Q: The target is a bacterial toxin, with this sequence: MARVTRRPEAEADILEIWLYIADDSVVEADRWIDRLDERLALWATQPKMGRARDELSPGIRSLPFGRYVVFFEPLPDGIDVVRVLHGSQDIDEQFQ

The starting minibinder is: MLKEDARRRIRFLGVVVAAQKKIVAHYISQGSSRRKIDDAQQQLAKFQRAYEDVVRDAEEAERQ

Co-folded model of the target and the binder:
């Protein structure tokens, strides 16, 4: 039983991406959310996957998702999604 | 079918609006800078408007 939780900042990140895609296609924006949810559920079963990013914050890991990078913390029974950022963003600034 | 899509969007946006309210409250409780609080409040307003737009779209879909 793998759990996925999302910090408020990650929820805001996800909505910003949804809004960006929806400006062109609401159907594709909804599909992007669905694909993200499927991938998060898979990662929750293997919470030590991804690259360790302790230089950003202790315990943080990252995995790519298309043009985006998902930052999460492993939980005993899943993952906690911390941020979802575009690969071109200033990641250090976003973790401040 | 379209109504079900709108219902999902309403649920999703409701979660995000609630999350953004928590961010604003946290910044205020921590004594964050005025700019940081203002930025978070402007983001909340943006998300609340998106929520209202999705509700309006759902009402229009029901008229079909």
């Amino acid at each position: 039983m793998a759990r996925v939780t999302r910090r408020p900042e990650a929820e805001a990140d996800i909505l910003e991406i949804w809004l960006y895609i929806a400006d062109d296609s609401v159907v594709e924006a909804d599909r992007w959310i669905d694909r993200l949810d499927e991938r998060l559920a898979l990662w929750a079963t293997q919470p030590k996957m991804g690259r360790a990013r302790d230089e950003l914050s202790p315990g943080i890991r990252s995995l790519p998702f298309g043009r985006y990078v998902v930052f999460f913390e492993p939980l005993p029974d899943g993952i906690d999604v911390v941020r979802v950022l575009h690969g071109s963003q200033d990641i250090d600034e976003q973790f401040q | 079918m379209l109504k079900e899509d709108a219902r999902r969007r309403i649920r999703f946006l409701g979660v995000v609006v609630a999350a953004q309210k928590k961010i604003v409250a946290h910044y205020i409780s921590q004594g964050s800078s005025r700019r940081k609080i203002d930025d978070a409040q402007q983001q909340l307003a943006k998300f609340q408007r998106a929520y209202e737009d999705v509700v309006r779209d759902a009402e229009e879909a029901e008229r079909q």

A: All structures and binding outcomes here are predictions, with no measurements behind them.

Q: What does Leu13Val do in the binder's first helix?

A: Leu13 has no contacts to assign, because the starting design cannot be placed reliably on the target. Predicted affinity increases greatly, and this mutant becomes the baseline, the best design so far and the parent of the next mutant. Val13 rests against target Leu15. The shorter side chain may fit more easily among its present neighbours, though that contact alone does not explain the gain.

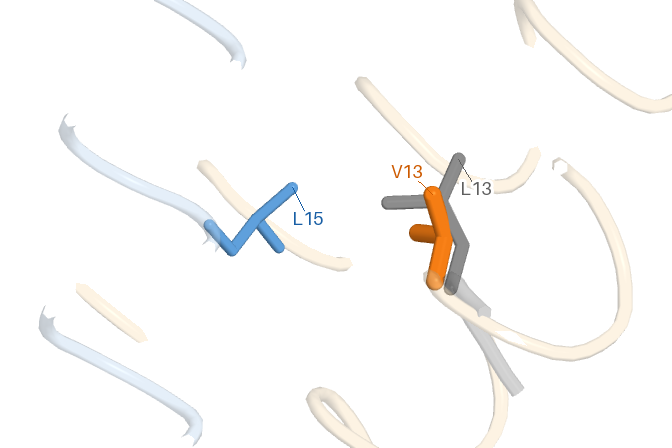
Binder Leu13Val beside target Leu15, with the old side chain gray, the new one orange and the target blue. In every panel, a dashed line is a polar contact in that particular model; some don't hold up in repeat predictions, and the text doesn't count them.

Q: What about Arg9Thr with Lys36Asn?

A: Binder Arg9 lies against target Trp18 and Val26 and forms a salt bridge with target Asp30, while Lys36, on the binder's second helix, grazes target Gln96. The pair is predicted to be very harmful and is dropped. The binder's placement becomes uncertain. Losing arginine's reach and charge is the likely cause, but the two effects are not separated.

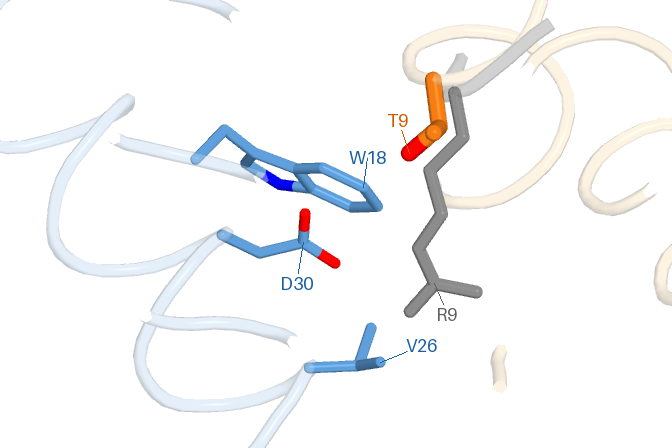
Binder Arg9Thr with target Trp18, Val26 and Asp30.

Q: And Ala58Arg, in the second helix?

A: Binder Ala58 has no lasting contact with the target. The mutant is inferior by the score, so alanine stays. Arginine finds no partner either, leaving the decline unexplained by contacts.

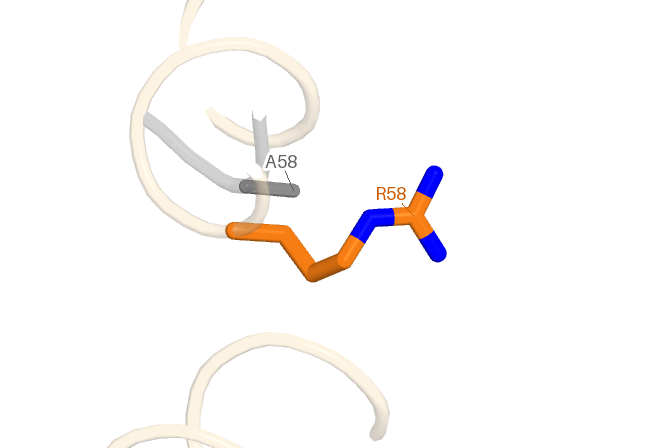
Binder Ala58Arg, with no target residue near enough to draw.

Q: How do Lys22Glu and Glu52Ala fare together?

A: Neither Lys22 in the binder's first helix nor Glu52 in its second touches the target consistently. Predicted affinity increases, and both replacements join the baseline. Glu22 brushes target Pro8, while Ala52 stays out of contact. Altered charge balance or alanine's preference for helices might contribute, but neither replacement can take the credit alone.

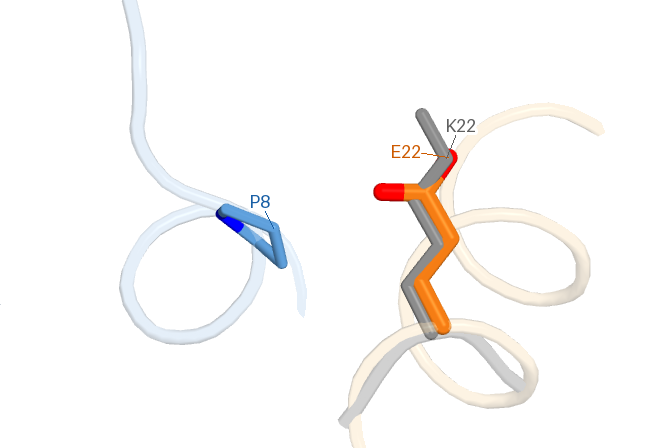
Binder Lys22Glu with target Pro8.

Q: What happens with Val16Asn?

A: Val16, in the binder's first helix, sits against target Glu11 and Leu15. The replacement is predicted to be harmful and is not kept. Asn16 retains only Leu15, and binder Ala19 loses target Pro8 and Glu11, although binder Lys46 reaches target Glu16. A polar amide may be hard to accommodate where the helices approach closely.

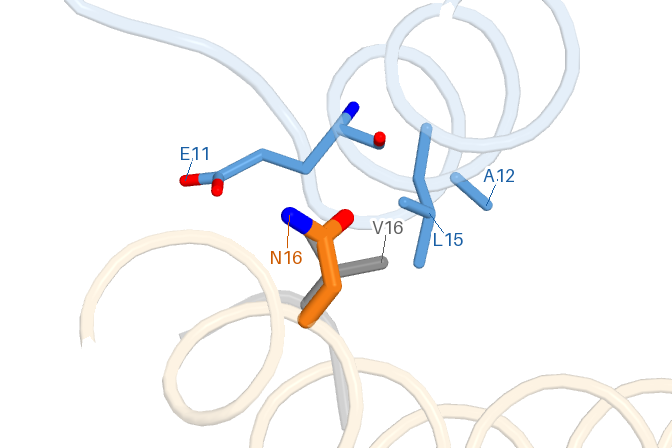
Binder Val16Asn with target Glu11, Ala12 and Leu15.

Q: What of Arg8Asn with Ala19Met, both in the first helix?

A: Binder Arg8 makes a salt bridge with target Asp34, and binder Ala19 nestles against target Pro8 and Glu11. Predicted affinity decreases sharply, so the baseline stands. Met19 keeps alanine's partners, but Asn8 loses the bridge, and binder Phe12 parts from target Trp18. New contacts, from binder Arg35 to target Glu93 and binder Lys46 to target Glu16, do not make up the difference. The broken bridge is a plausible cause, though methionine's bulk could also matter.

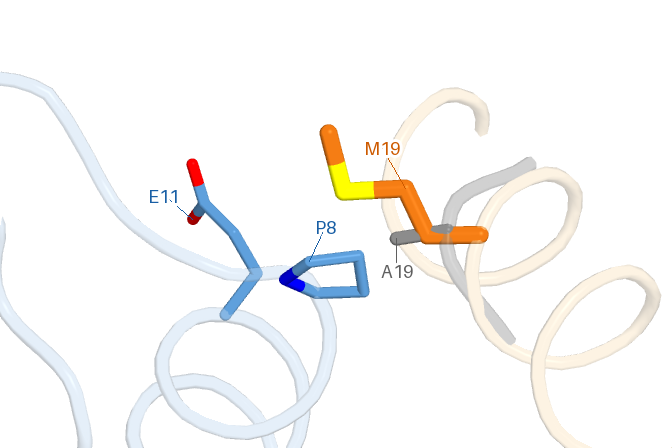
Binder Ala19Met with target Pro8 and Glu11.

Q: How about Ala19Arg with Glu22Asp?

A: Binder Ala19 contacts target Pro8 and Glu11, and binder Glu22 just reaches that proline. This mutant is far inferior by the score and is set aside. Arg19 forms a salt bridge with Glu11 but gives up Pro8, Asp22 has no regular partner, and binder Lys46 meets target Leu19. Close packing around the proline may be worth more than an added charge pair, although either replacement could be responsible.

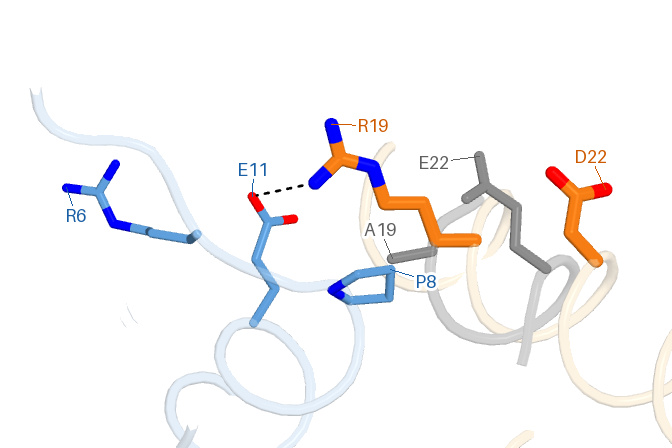
Binder Ala19Arg and Glu22Asp with target Arg6, Pro8 and Glu11.

Q: What does Gln20Tyr do?

A: Gln20, in the binder's first helix, skims target Ala12. The replacement is predicted to be very harmful, and glutamine stays. Tyr20 presses more fully on Ala12, while binder Ala19 loses target Glu11. The large ring may prop the helices apart.

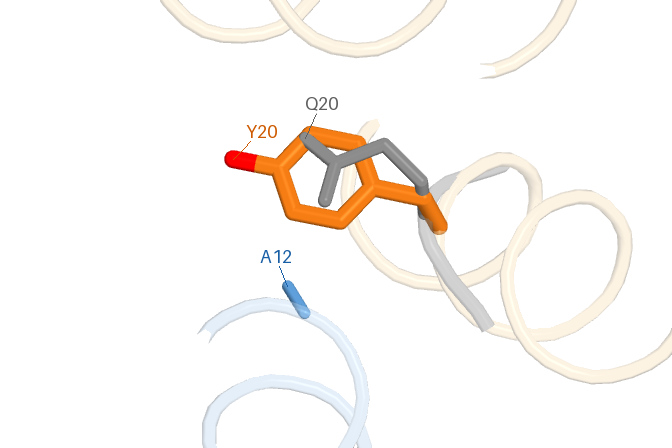
Binder Gln20Tyr with target Ala12.

Q: And Arg8Lys together with Tyr27Asp?

A: Binder Arg8 pairs with target Asp34, whereas Tyr27, late in the same binder helix, has no stable target contact. Predicted affinity is about unchanged, and the baseline is retained. Lys8 preserves the salt bridge and Asp27 remains unengaged, suggesting that either long, positive side chain can serve at position 8.

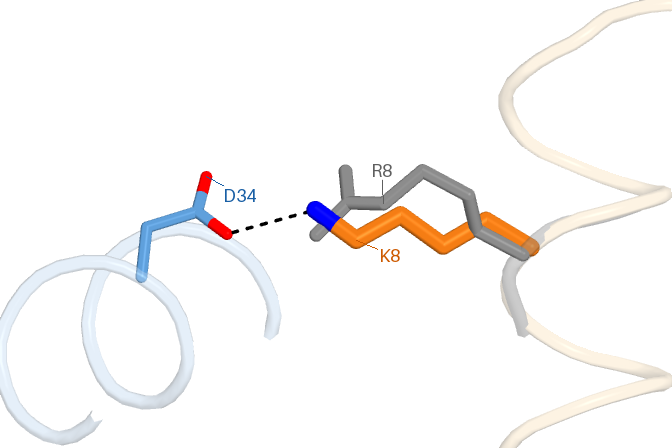
Binder Arg8Lys with target Asp34.

Q: What does Arg8Asn do by itself?

A: The contact at stake is again binder Arg8's bridge to target Asp34. Predicted affinity decreases steeply, so arginine remains. Asn8 has no persistent partner, and binder Ala19 slips off target Glu11. Asparagine is neutral and probably too short to reach the aspartate. This replacement could account for the earlier loss alongside Ala19Met, leaving methionine's own effect unknown.

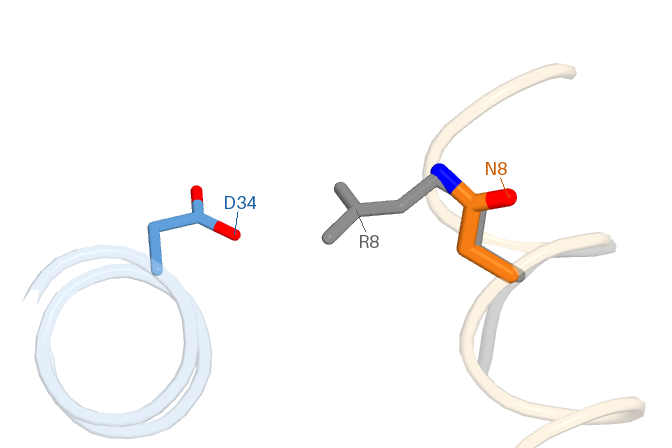
Binder Arg8Asn with target Asp34.

Q: What about Arg9Leu, next door?

A: Binder Arg9 leans on target Trp18 and pairs with target Asp30. By the score, the mutant is far inferior, and it is discarded. No dependable binding arrangement emerges. A hydrophobic side chain apparently cannot stand in for one that both covers the ring and complements the acid.

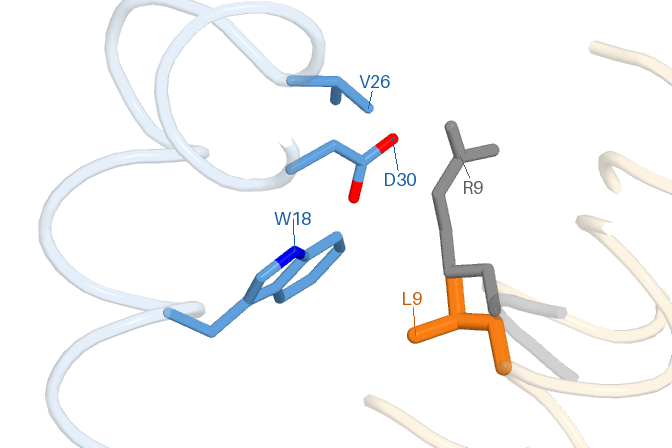
Binder Arg9Leu with target Trp18, Val26 and Asp30.

Q: And Arg9Asn combined with Val15Tyr?

A: Binder Arg9 engages target Trp18 and Asp30, while Val15, on the same binder helix, lightly touches target Glu11. The combination is predicted to be harmful and is not adopted. Asn9 only grazes arginine's partners, and Tyr15 has none. Binder Phe12 loses target Trp18, binder Ala19 loses target Glu11, and binder Asp5 comes near the like-charged target Asp30. Binder Met1 and Lys46 gain contacts with target Val26 and Glu16, respectively. Removing the positive charge beside Asp30 probably hurts, but tyrosine's share is unresolved.

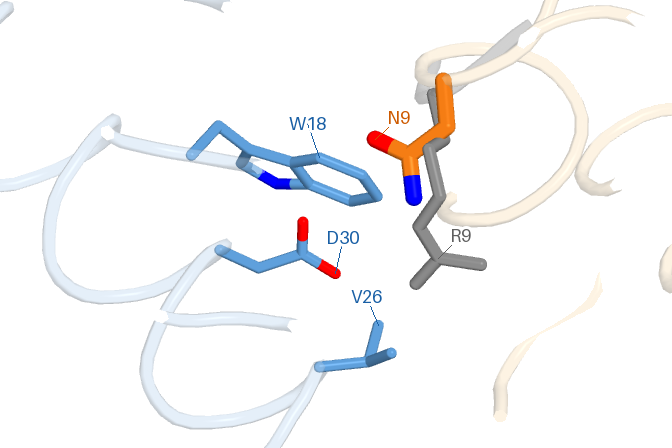
Binder Arg9Asn with target Trp18, Val26 and Asp30.

Q: How does Val16Gly fare?

A: Binder Val16 lies against target Glu11 and Leu15. The replacement is predicted to be very helpful and enters the baseline. Gly16 makes only glancing contact with Leu15, while binder Val15 now settles onto Glu11. Glycine usually costs helix stability, but removing the side chain here may let the helices sit closer. Limited room would also fit the result with asparagine.

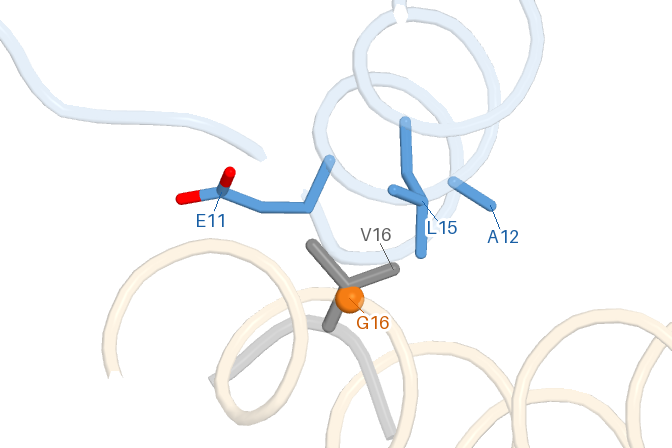
Binder Val16Gly with target Glu11, Ala12 and Leu15.

Q: What happens with Ile23Val?

A: Ile23, in the binder's first helix, covers target Pro8 and Glu9. The mutant is about level by the score, so isoleucine stays. Val23 keeps both partners, and binder Tyr27 gains packing and a hydrogen bond with target Glu9. However, binder Val15 leaves target Glu11, and binder Gln43 loses its hydrogen bond to target Glu16. These shifts may cancel out.

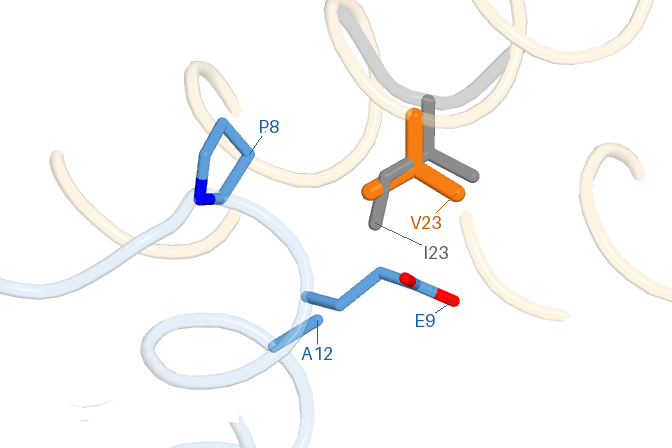
Binder Ile23Val with target Pro8, Glu9 and Ala12.

Q: And Glu22Ala?

A: In this baseline, binder Glu22 rests on target Pro8. The replacement is predicted to be harmless but is not carried forward. Ala22 lets go of the proline, suggesting that neither this contact nor the negative charge is essential.

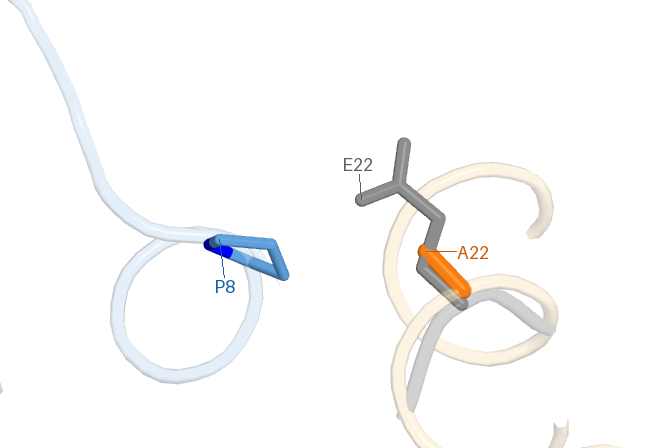
Binder Glu22Ala with target Pro8.

Q: What about Val17Leu?

A: Val17, in the binder's first helix, has only marginal contact with target Leu15. Predicted affinity holds roughly steady, and valine is retained. Leu17 is just as peripheral, so its extra carbon seems to add little useful packing.

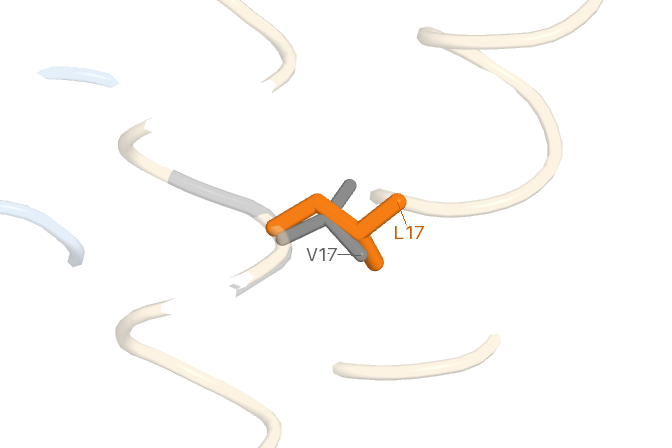
Binder Val17Leu, with no target residue close enough to show.

Q: What does Val13Leu do, restoring the starting residue?

A: Binder Val13 sits against target Leu15. The reversal is predicted to be harmless, and the baseline keeps valine. Leu13 contacts both target Leu15 and Trp18. Valine's earlier advantage therefore seems to depend on its surroundings. The binder now carries Gly16, Glu22 and Ala52, and Gly16, about one helical turn away, may make room for leucine, though no mutant isolates that effect.

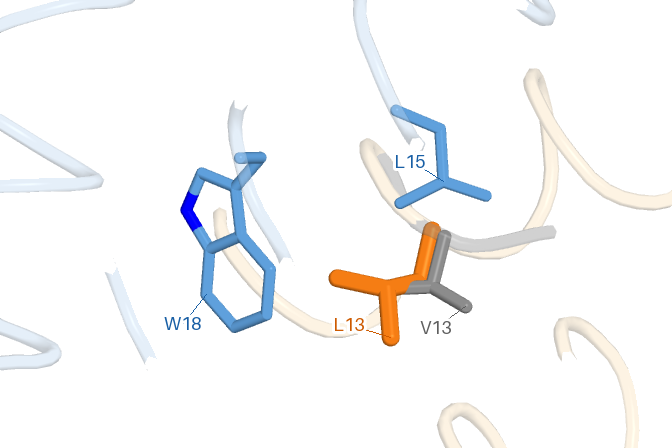
Binder Val13Leu with target Leu15 and Trp18.

Q: How about Val15Arg?

A: Binder Val15 lies on target Glu11. The mutant is neither superior nor inferior by the score, leaving the baseline in place. Arg15 forms a salt bridge with Glu11 but also approaches the positive target Arg6, so repulsion may offset the attraction.

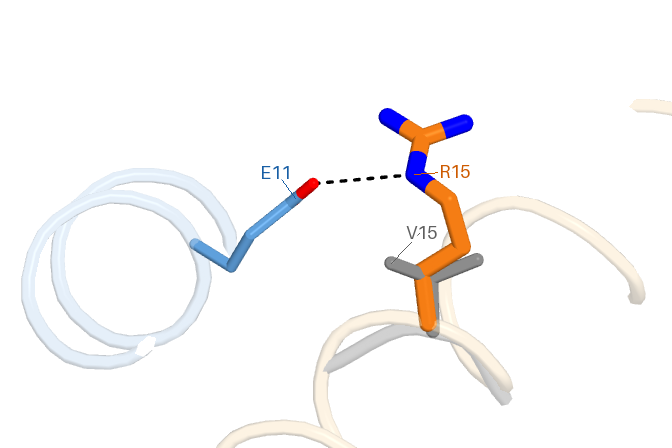
Binder Val15Arg with target Glu11.

Q: And Gln43Met with Asp53Asn, in the second helix?

A: Binder Gln43 hydrogen-bonds to target Glu16, while binder Asp53 has no sustained target contact. Predicted affinity stays much the same, and neither replacement is kept. Met43 lies against Glu16, and Asn53 remains unengaged. Packing may substitute for the hydrogen bond, or that bond may contribute little.

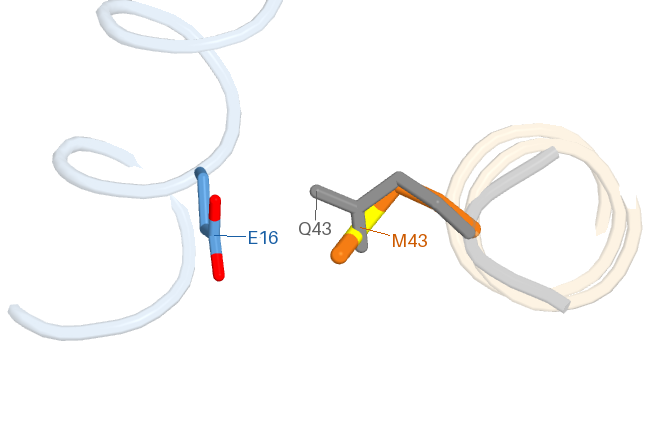
Binder Gln43Met with target Glu16.

Q: Which design ranks highest overall?

A: The baseline carrying Leu13Val, Val16Gly, Lys22Glu and Glu52Ala is far superior to the start by the score, and its interface is predicted with confidence. Its sequence is: MLKEDARRRIRFVGVGVAAQKEIVAHYISQGSSRRKIDDAQQQLAKFQRAYADVVRDAEEAERQ

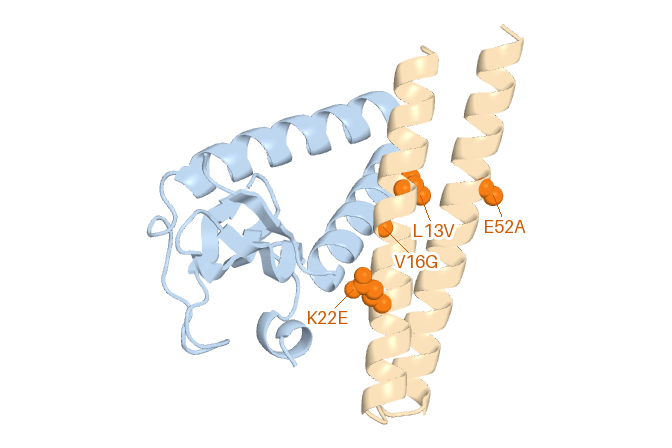
The final complex, with the target pale blue, the binder pale orange and side chains that differ from the start as orange spheres.

Q: What does this target want from a binder?

A: The predictions favor long, positive side chains at binder positions 8 and 9, facing target Asp34 and Asp30. Lysine appears acceptable at 8, while every mutant lacking Arg9, which also covers target Trp18 and Val26, ranks lower.

The modelled hydrophobic core puts binder Phe12 against target Ile14, Leu15, Trp18 and Ile33, and binder Phe47 against target Ala12, Leu15, Glu16 and Leu19. Binder Ala50 also meets target Leu19, and binder Lys46 forms a salt bridge with target Glu16. These four binder positions are never varied, so their importance is inferred from contacts alone.

Along the binder's first helix, the predictions favor a close fit: glycine at 16, alanine at 19 against target Pro8 and Glu11, and isoleucine or valine at 23 over target Pro8 and Glu9. Valine suits position 13, with leucine comparable in the final background. Binder positions 15, 17, 22 and 43 tolerate the alternatives tried in that background.

They disfavor neutral replacements at binder positions 8 and 9, asparagine at 16, tyrosine at 20 and, for unclear reasons, arginine at 58. Bulk at 19 is suspect too, although it appears only in paired replacements. An added salt bridge does not by itself ensure higher predicted affinity, particularly where it costs packing or brings like charges together.